# Changing a nanobody at its interface with a DUF7674 protein

The target is a DUF7674 domain-containing protein from Gemmatimonas aurantiaca.

Target sequence: MLTTAEVMSKLQSIAPGFGEYWNDPENLFRADDGSFTFHGMFVEFSHYVREEFELLDEATRVQLFQFAEECAAHRQRSDTELSNAVYTCFIENLTNEPISAQIRSYLGPKSLALFDAWDNPAGPDAA

Starting nanobody, numbered sequentially along the chain: QVQLQESGGGLVQAGGSLRLSCAASGRNIGGLIAGWFRQAPGKEREFVAAIPWIDASTKYVDSVKGRFTISRDNSKNTVYLEMNSLKPEDTAVYYCGAVDIGGGRITKPSNVEYWGQGTQVTVSS

Every structure and binding outcome described here was computed rather than measured.

## Trial 1: G104→P

G104, in the nanobody's CDR3 loop, only grazed the target's H47. Replacing it with proline was predicted to boost binding, and the variant became the incumbent, the best design so far.

Proline made equally little contact with H47, while the binder's D55 lost its hydrogen bond to target T37 and its K59 lost a salt bridge to target D32. The contacts do not explain the gain. Proline restricts the backbone, so it may have steadied the loop in a useful shape.

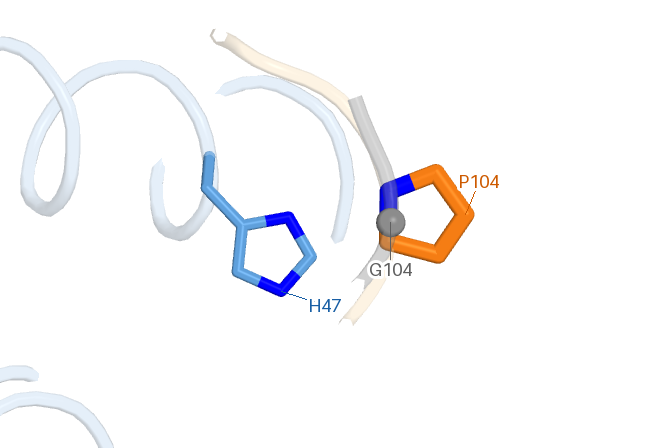
G104→P beside target H47, with the old side chain in gray, the new one in orange and target residues in blue. Only one of the repeated predictions is pictured each time, with dashes for its possible hydrogen bonds; the discussion ignores those that don't recur across predictions.

## Trial 2: I101→M + G102→K

In CDR3, I101 lay against the target's F29 and V43, and G102 hydrogen-bonded through its backbone to target R50. Computed binding went up, and both changes were carried forward.

M101 held on to V43 but left F29. K102 kept the backbone bond, rested against R50, N93 and E97, hydrogen-bonded to the backbone of T95 and formed a salt bridge with E97. Elsewhere, binder I54 settled against target H39 and C89, and D55 recovered its bond to T37. Binder D100 lost a salt bridge to R50 but also escaped a close approach to the like-charged E97, and G103 lost its backbone bond to H47. Lysine's reach and charge plausibly suited this patch, though neither change was tested alone.

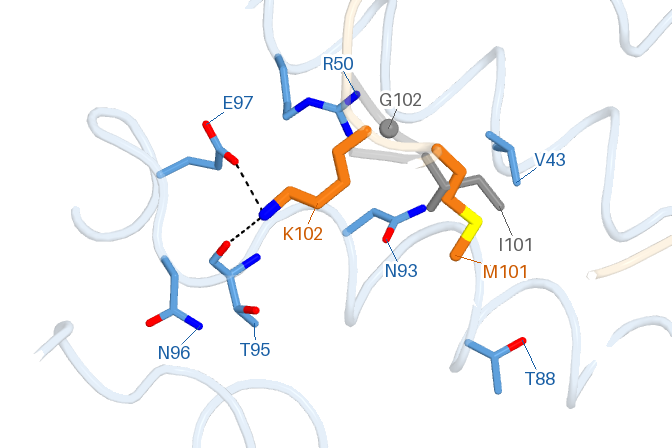
I101→M + G102→K with target V43, R50, N93, T95 and E97.

## Trial 3: I33→L

I33, in CDR1, sat against L28 and F29, a hydrophobic pair on a target loop. The leucine variant ranked far worse than the incumbent and was discarded.

It could not be placed reliably on the target, so there were no new contacts to read. Leucine matches isoleucine in size but branches one carbon farther from the backbone, which suggests that shape mattered here as well as hydrophobicity.

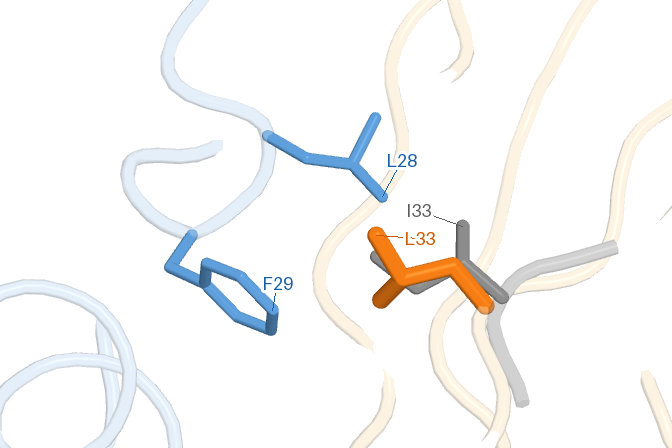
I33→L next to target L28 and F29.

## Trial 4: S57→A

The CDR2 residue S57 touched the target's F29. With alanine there, computed binding went down, and serine stayed.

A57 leaned on target L28 instead, and binder I54 lost contact with target H39. Removing the hydroxyl may have shifted how CDR2 sat, although serine had shown no hydrogen bond to the target that would account for the loss.

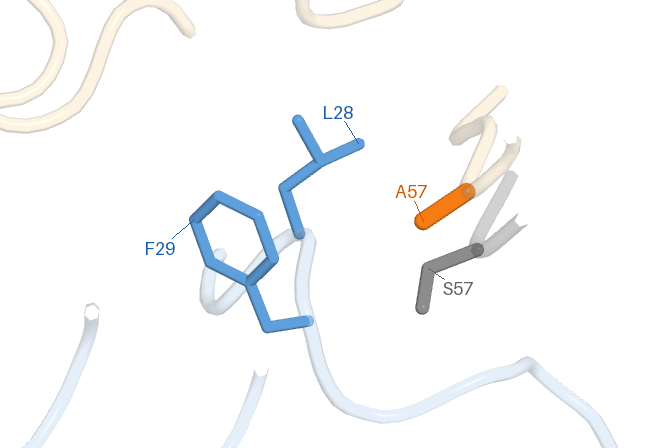
S57→A near target L28 and F29.

## Trial 5: R105→G

R105, in CDR3, formed salt bridges with the target's D24 and E44, hydrogen-bonded to the backbone of Y21 and lay along E26 and N27. Glycine was predicted to diminish binding sharply, leaving the incumbent in place.

No dependable model of the complex emerged. Arginine's broad, positively charged tip can engage several oxygen atoms at once, and deleting it probably removed an anchor in this acidic patch.

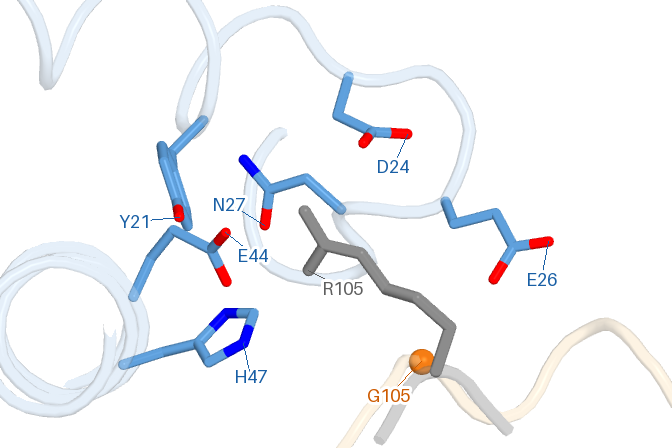
R105→G with target Y21, D24, E26, N27, E44 and H47.

## Trial 6: I51→L + R105→L

I51, in CDR2, had only marginal contact with target L28, while R105 held the acidic patch around target D24 and E44. The double variant ranked far worse, and neither change was kept.

Its position on the target was uncertain. Loss of arginine's charge was the likelier cause, but this pairing could not separate the effects of the two leucines.

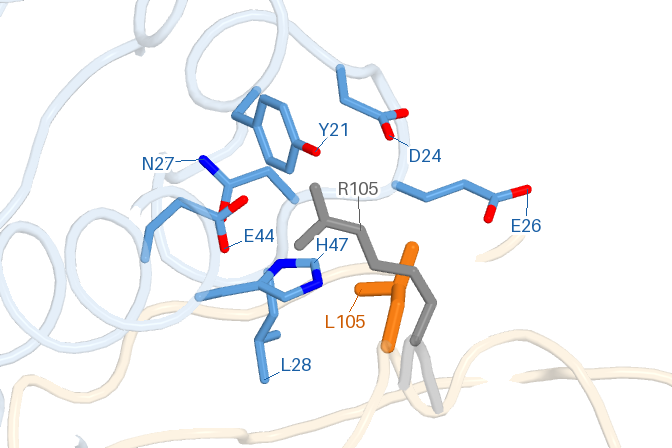
R105→L laid onto the earlier design's pose, with target Y21, D24, E26, N27, L28, E44 and H47.

## Trial 7: R105→L

Here leucine alone replaced the arginine that linked the binder to target Y21, D24 and E44. Computed binding fell steeply, and the incumbent stood.

Again no reliable bound arrangement was found, so the change at 105 was sufficient for a large loss without I51→L. Hydrophobic bulk apparently could not stand in for charge and hydrogen bonding.

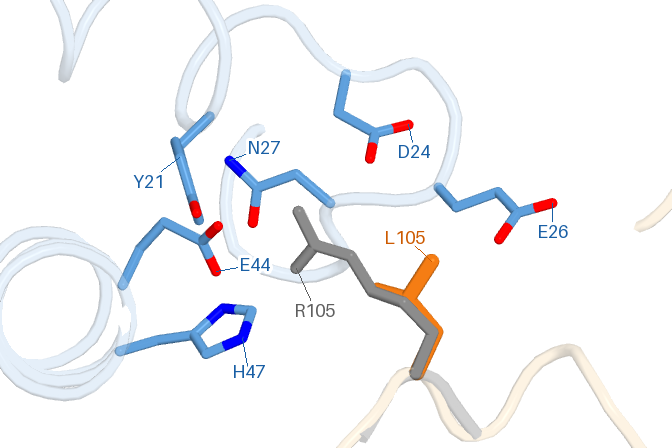
R105→L laid onto the earlier design's pose, amid target Y21, D24, E26, N27, E44 and H47.

## Trial 8: I54→S

I54, in CDR2, nestled against H39 and C89 on the target's helices. Serine ranked worse and was dropped.

S54 stayed against H39 and hydrogen-bonded to it through both side chain and backbone, and binder D55 also came to touch H39. The contact with C89 disappeared, however. The new polar bonds seemingly repaid only part of what isoleucine's nonpolar bulk had supplied.

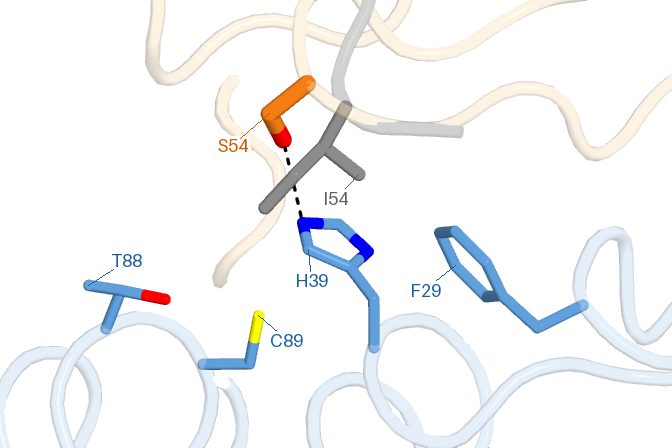
I54→S with target F29, H39, T88 and C89.

## Trial 9: S57→N + R105→K

S57 rested on target F29, and R105 bridged target D24 and E44 while bonding to the backbone of Y21. Together the changes were predicted to diminish binding, so the incumbent was retained.

N57 hydrogen-bonded to the backbone of F29 and touched target A31. K105 kept the salt bridge to E44 and the contact with E26 but lost Y21, D24 and N27, and binder T107 lost its hydrogen bond to E26. Lysine appeared to do only part of arginine's job, though the asparagine may share the blame.

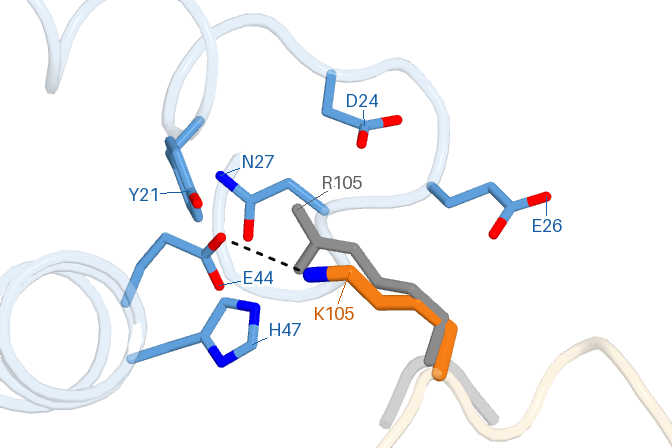
R105→K among target Y21, D24, E26, N27, E44 and H47.

## Trial 10: K108→S

K108, in CDR3, had no consistent contact with the target. Computed binding was essentially unchanged with serine, and the incumbent kept its lysine.

S108 did not engage the target either, although binder K59 picked up a contact with target E26. Position 108 probably lay outside the working interface, where its charge counted for little.

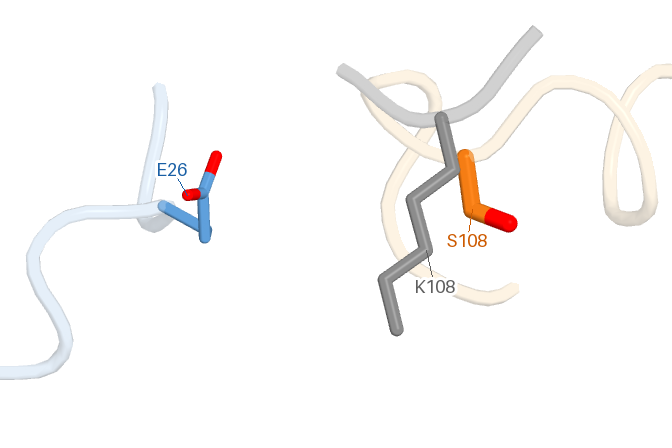
K108→S with target E26.

## Trial 11: I54→A

Alanine replaced the binder isoleucine that lay against target H39 and C89. This change ranked far worse and was rejected.

The complex could not be modelled with confidence. Alanine lacks both isoleucine's bulk and the hydroxyl with which serine had bonded to H39, which may explain why it fared worse than either.

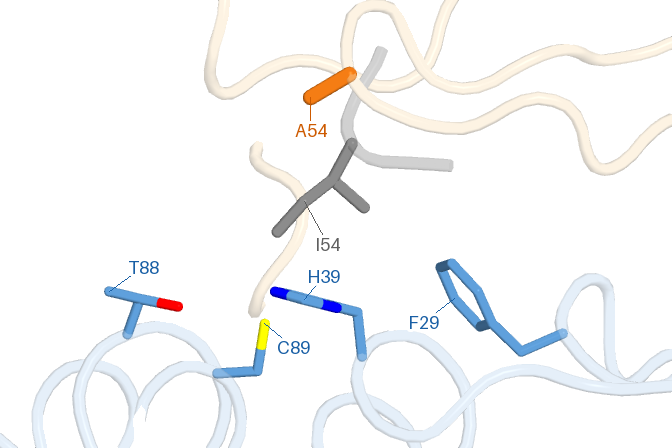
I54→A near target F29, H39, T88 and C89.

## Trial 12: I33→A

I33, the CDR1 contact with target L28 and F29, was trimmed to alanine. Computed binding went down a long way, and isoleucine remained.

No trustworthy placement resulted. Since both a smaller side chain and a differently branched one had fared badly, the site seemed to need isoleucine's particular fit, whether against the target or within the nanobody itself.

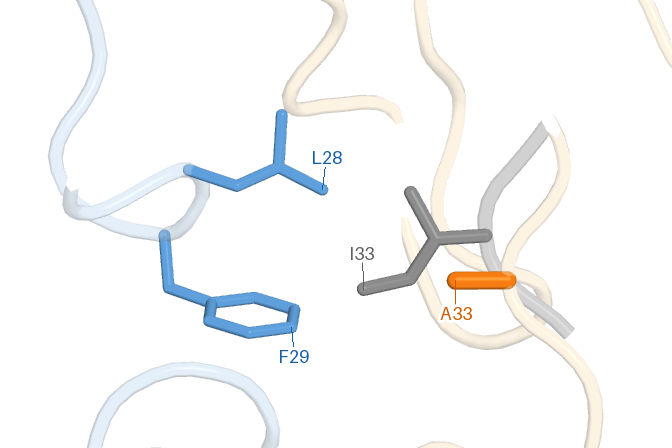
I33→A beside target L28 and F29.

## Trial 13: S57→Y

The small S57, next to target F29, gave way to tyrosine. The change was predicted to diminish binding greatly and was not adopted.

The binding arrangement became uncertain, perhaps because the ring crowded the target loop. Alanine had also lost ground, so small size alone would not account for the preference for serine.

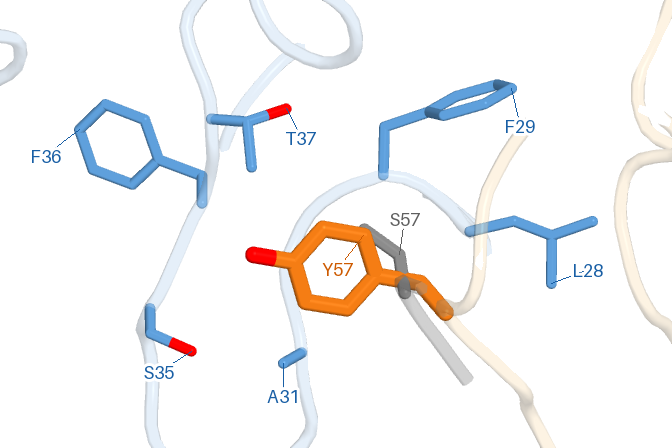
S57→Y with target L28, F29, A31, S35, F36 and T37.

## Trial 14: G31→R

G31, in CDR1, made no lasting contact with the target. The arginine variant ranked far better and became the new incumbent.

R31 formed a salt bridge with target E92 and a hydrogen bond with N93, both on a helix. This was the only change, and no other contacts were gained or lost. The long, positive side chain most likely added an attachment point that glycine could not reach.

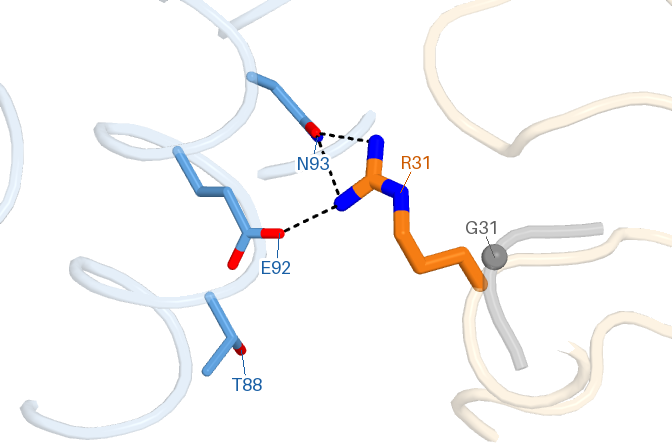
G31→R with target T88, E92 and N93.

## Trial 15: S57→Y + K102→R

In the new incumbent, S57 touched target L28. K102 lay against target R50, N93 and E97, with hydrogen bonds to R50 and T95 and a salt bridge to E97. Computed binding dropped heavily, and both changes were discarded.

Y57 spread over target A31, S35, F36 and T37. R102 kept the hydrogen bonds and the N93 contact but lost E97 and its packing against R50. Binder I54 left target C89, while R105 gained contact with D24. Tyrosine had already been damaging alone, so the cost of arginine at 102 remained unclear.

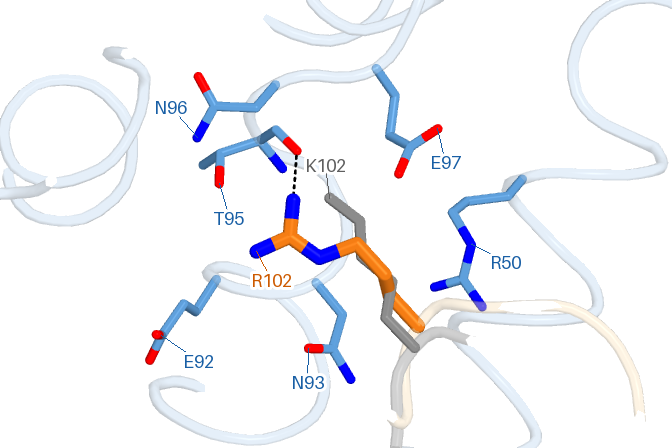
K102→R with target R50, E92, N93, T95, N96 and E97.

## Trial 16: I54→D + D55→S

In CDR2, I54 contacted target H39 and C89, while D55 touched and hydrogen-bonded to target T37. The pair ranked far worse, and the incumbent held.

D54 merely brushed H39, and S55 had no stable partner. Binder S57 gained a hydrogen bond to the backbone of L28, but K102 lost its packing against E97. A charged group probably suited the hydrophobic site at 54 poorly, although losing the T37 bond could also have contributed.

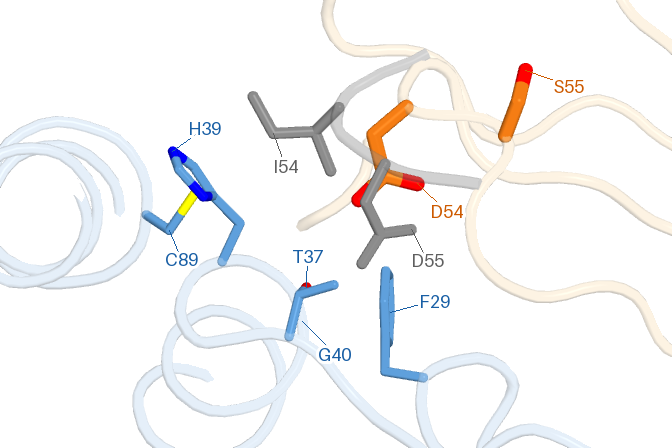
I54→D + D55→S with target F29, T37, H39, G40 and C89.

## Trial 17: G103→Y

G103, in CDR3, had no persistent target contact in the incumbent. Tyrosine was predicted to boost binding and was carried forward.

Y103 hydrogen-bonded to target E97. Its neighbours also drew closer, with binder P104 now resting on target V43 and H47, and R105 on H47. The gain may have come from both the new bond and a better-seated loop.

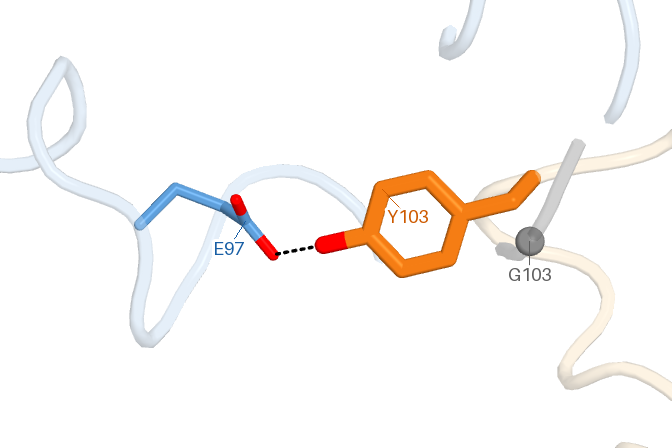
G103→Y with target E97.

## Trial 18: P104→L

P104, in CDR3, now sat against the target's V43 and H47. With leucine, computed binding went down markedly, so proline was kept.

L104 touched H47 but not V43. Binder R105 lost its contact with H47, and I54 lost one with target F29. Proline had outranked both flexible glycine and bulkier leucine, suggesting that its value lay in shaping the backbone.

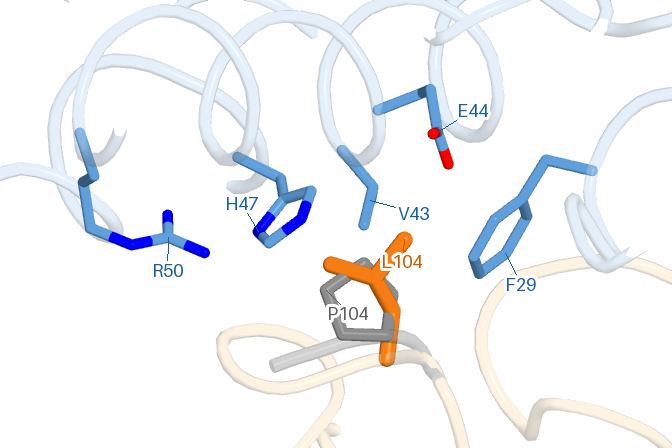
P104→L with target F29, V43, E44, H47 and R50.

## The final design

The best design was the incumbent from trial 17, carrying G31→R + I101→M + G102→K + G103→Y + G104→P. It ranked far better than the starting nanobody, and its interface was predicted with confidence.

Final sequence: QVQLQESGGGLVQAGGSLRLSCAASGRNIGRLIAGWFRQAPGKEREFVAAIPWIDASTKYVDSVKGRFTISRDNSKNTVYLEMNSLKPEDTAVYYCGAVDMKYPRITKPSNVEYWGQGTQVTVSS

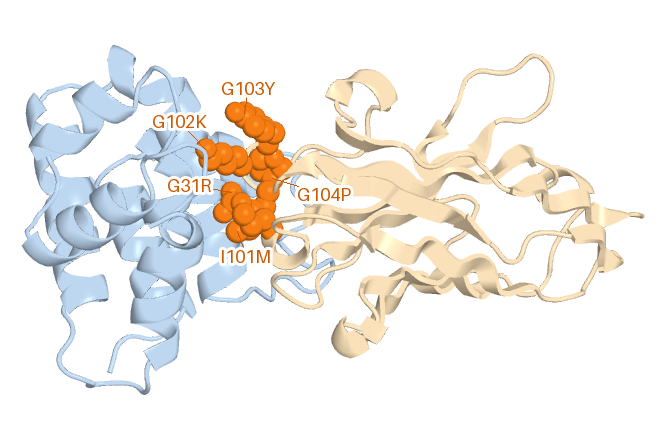
The whole final complex, with the target in pale blue, the binder in pale orange and side chains that differ from the start as orange spheres.

## What this target wants from a binder

The predictions favor long, positive side chains aimed at the target's acidic residues. Binder R105 engaged D24, E44 and the backbone of Y21, and every variant lacking it ranked worse. R31, reaching target E92 and N93, gave the one large gain from a single change. K102 paired with target E97, though it arrived together with M101, which lay against target V43 and C89, and their separate worth is unknown.

They also favor closely fitted hydrophobic contacts: isoleucine at binder 33 against target L28 and F29, and at 54 against F29, H39 and C89. Around these, serine was preferred at 57, and D55 supplied a hydrogen bond to target T37. In CDR3, the models favor tyrosine at 103 to bond with target E97, and proline at 104 to sit against V43 and H47.

The predictions argue against removing the charge at 105, shrinking either isoleucine, placing a bulky ring at 57, or putting leucine at 33 or 104. Even a similar side chain, or one that made new hydrogen bonds, could diminish computed binding when it gave up a good fit.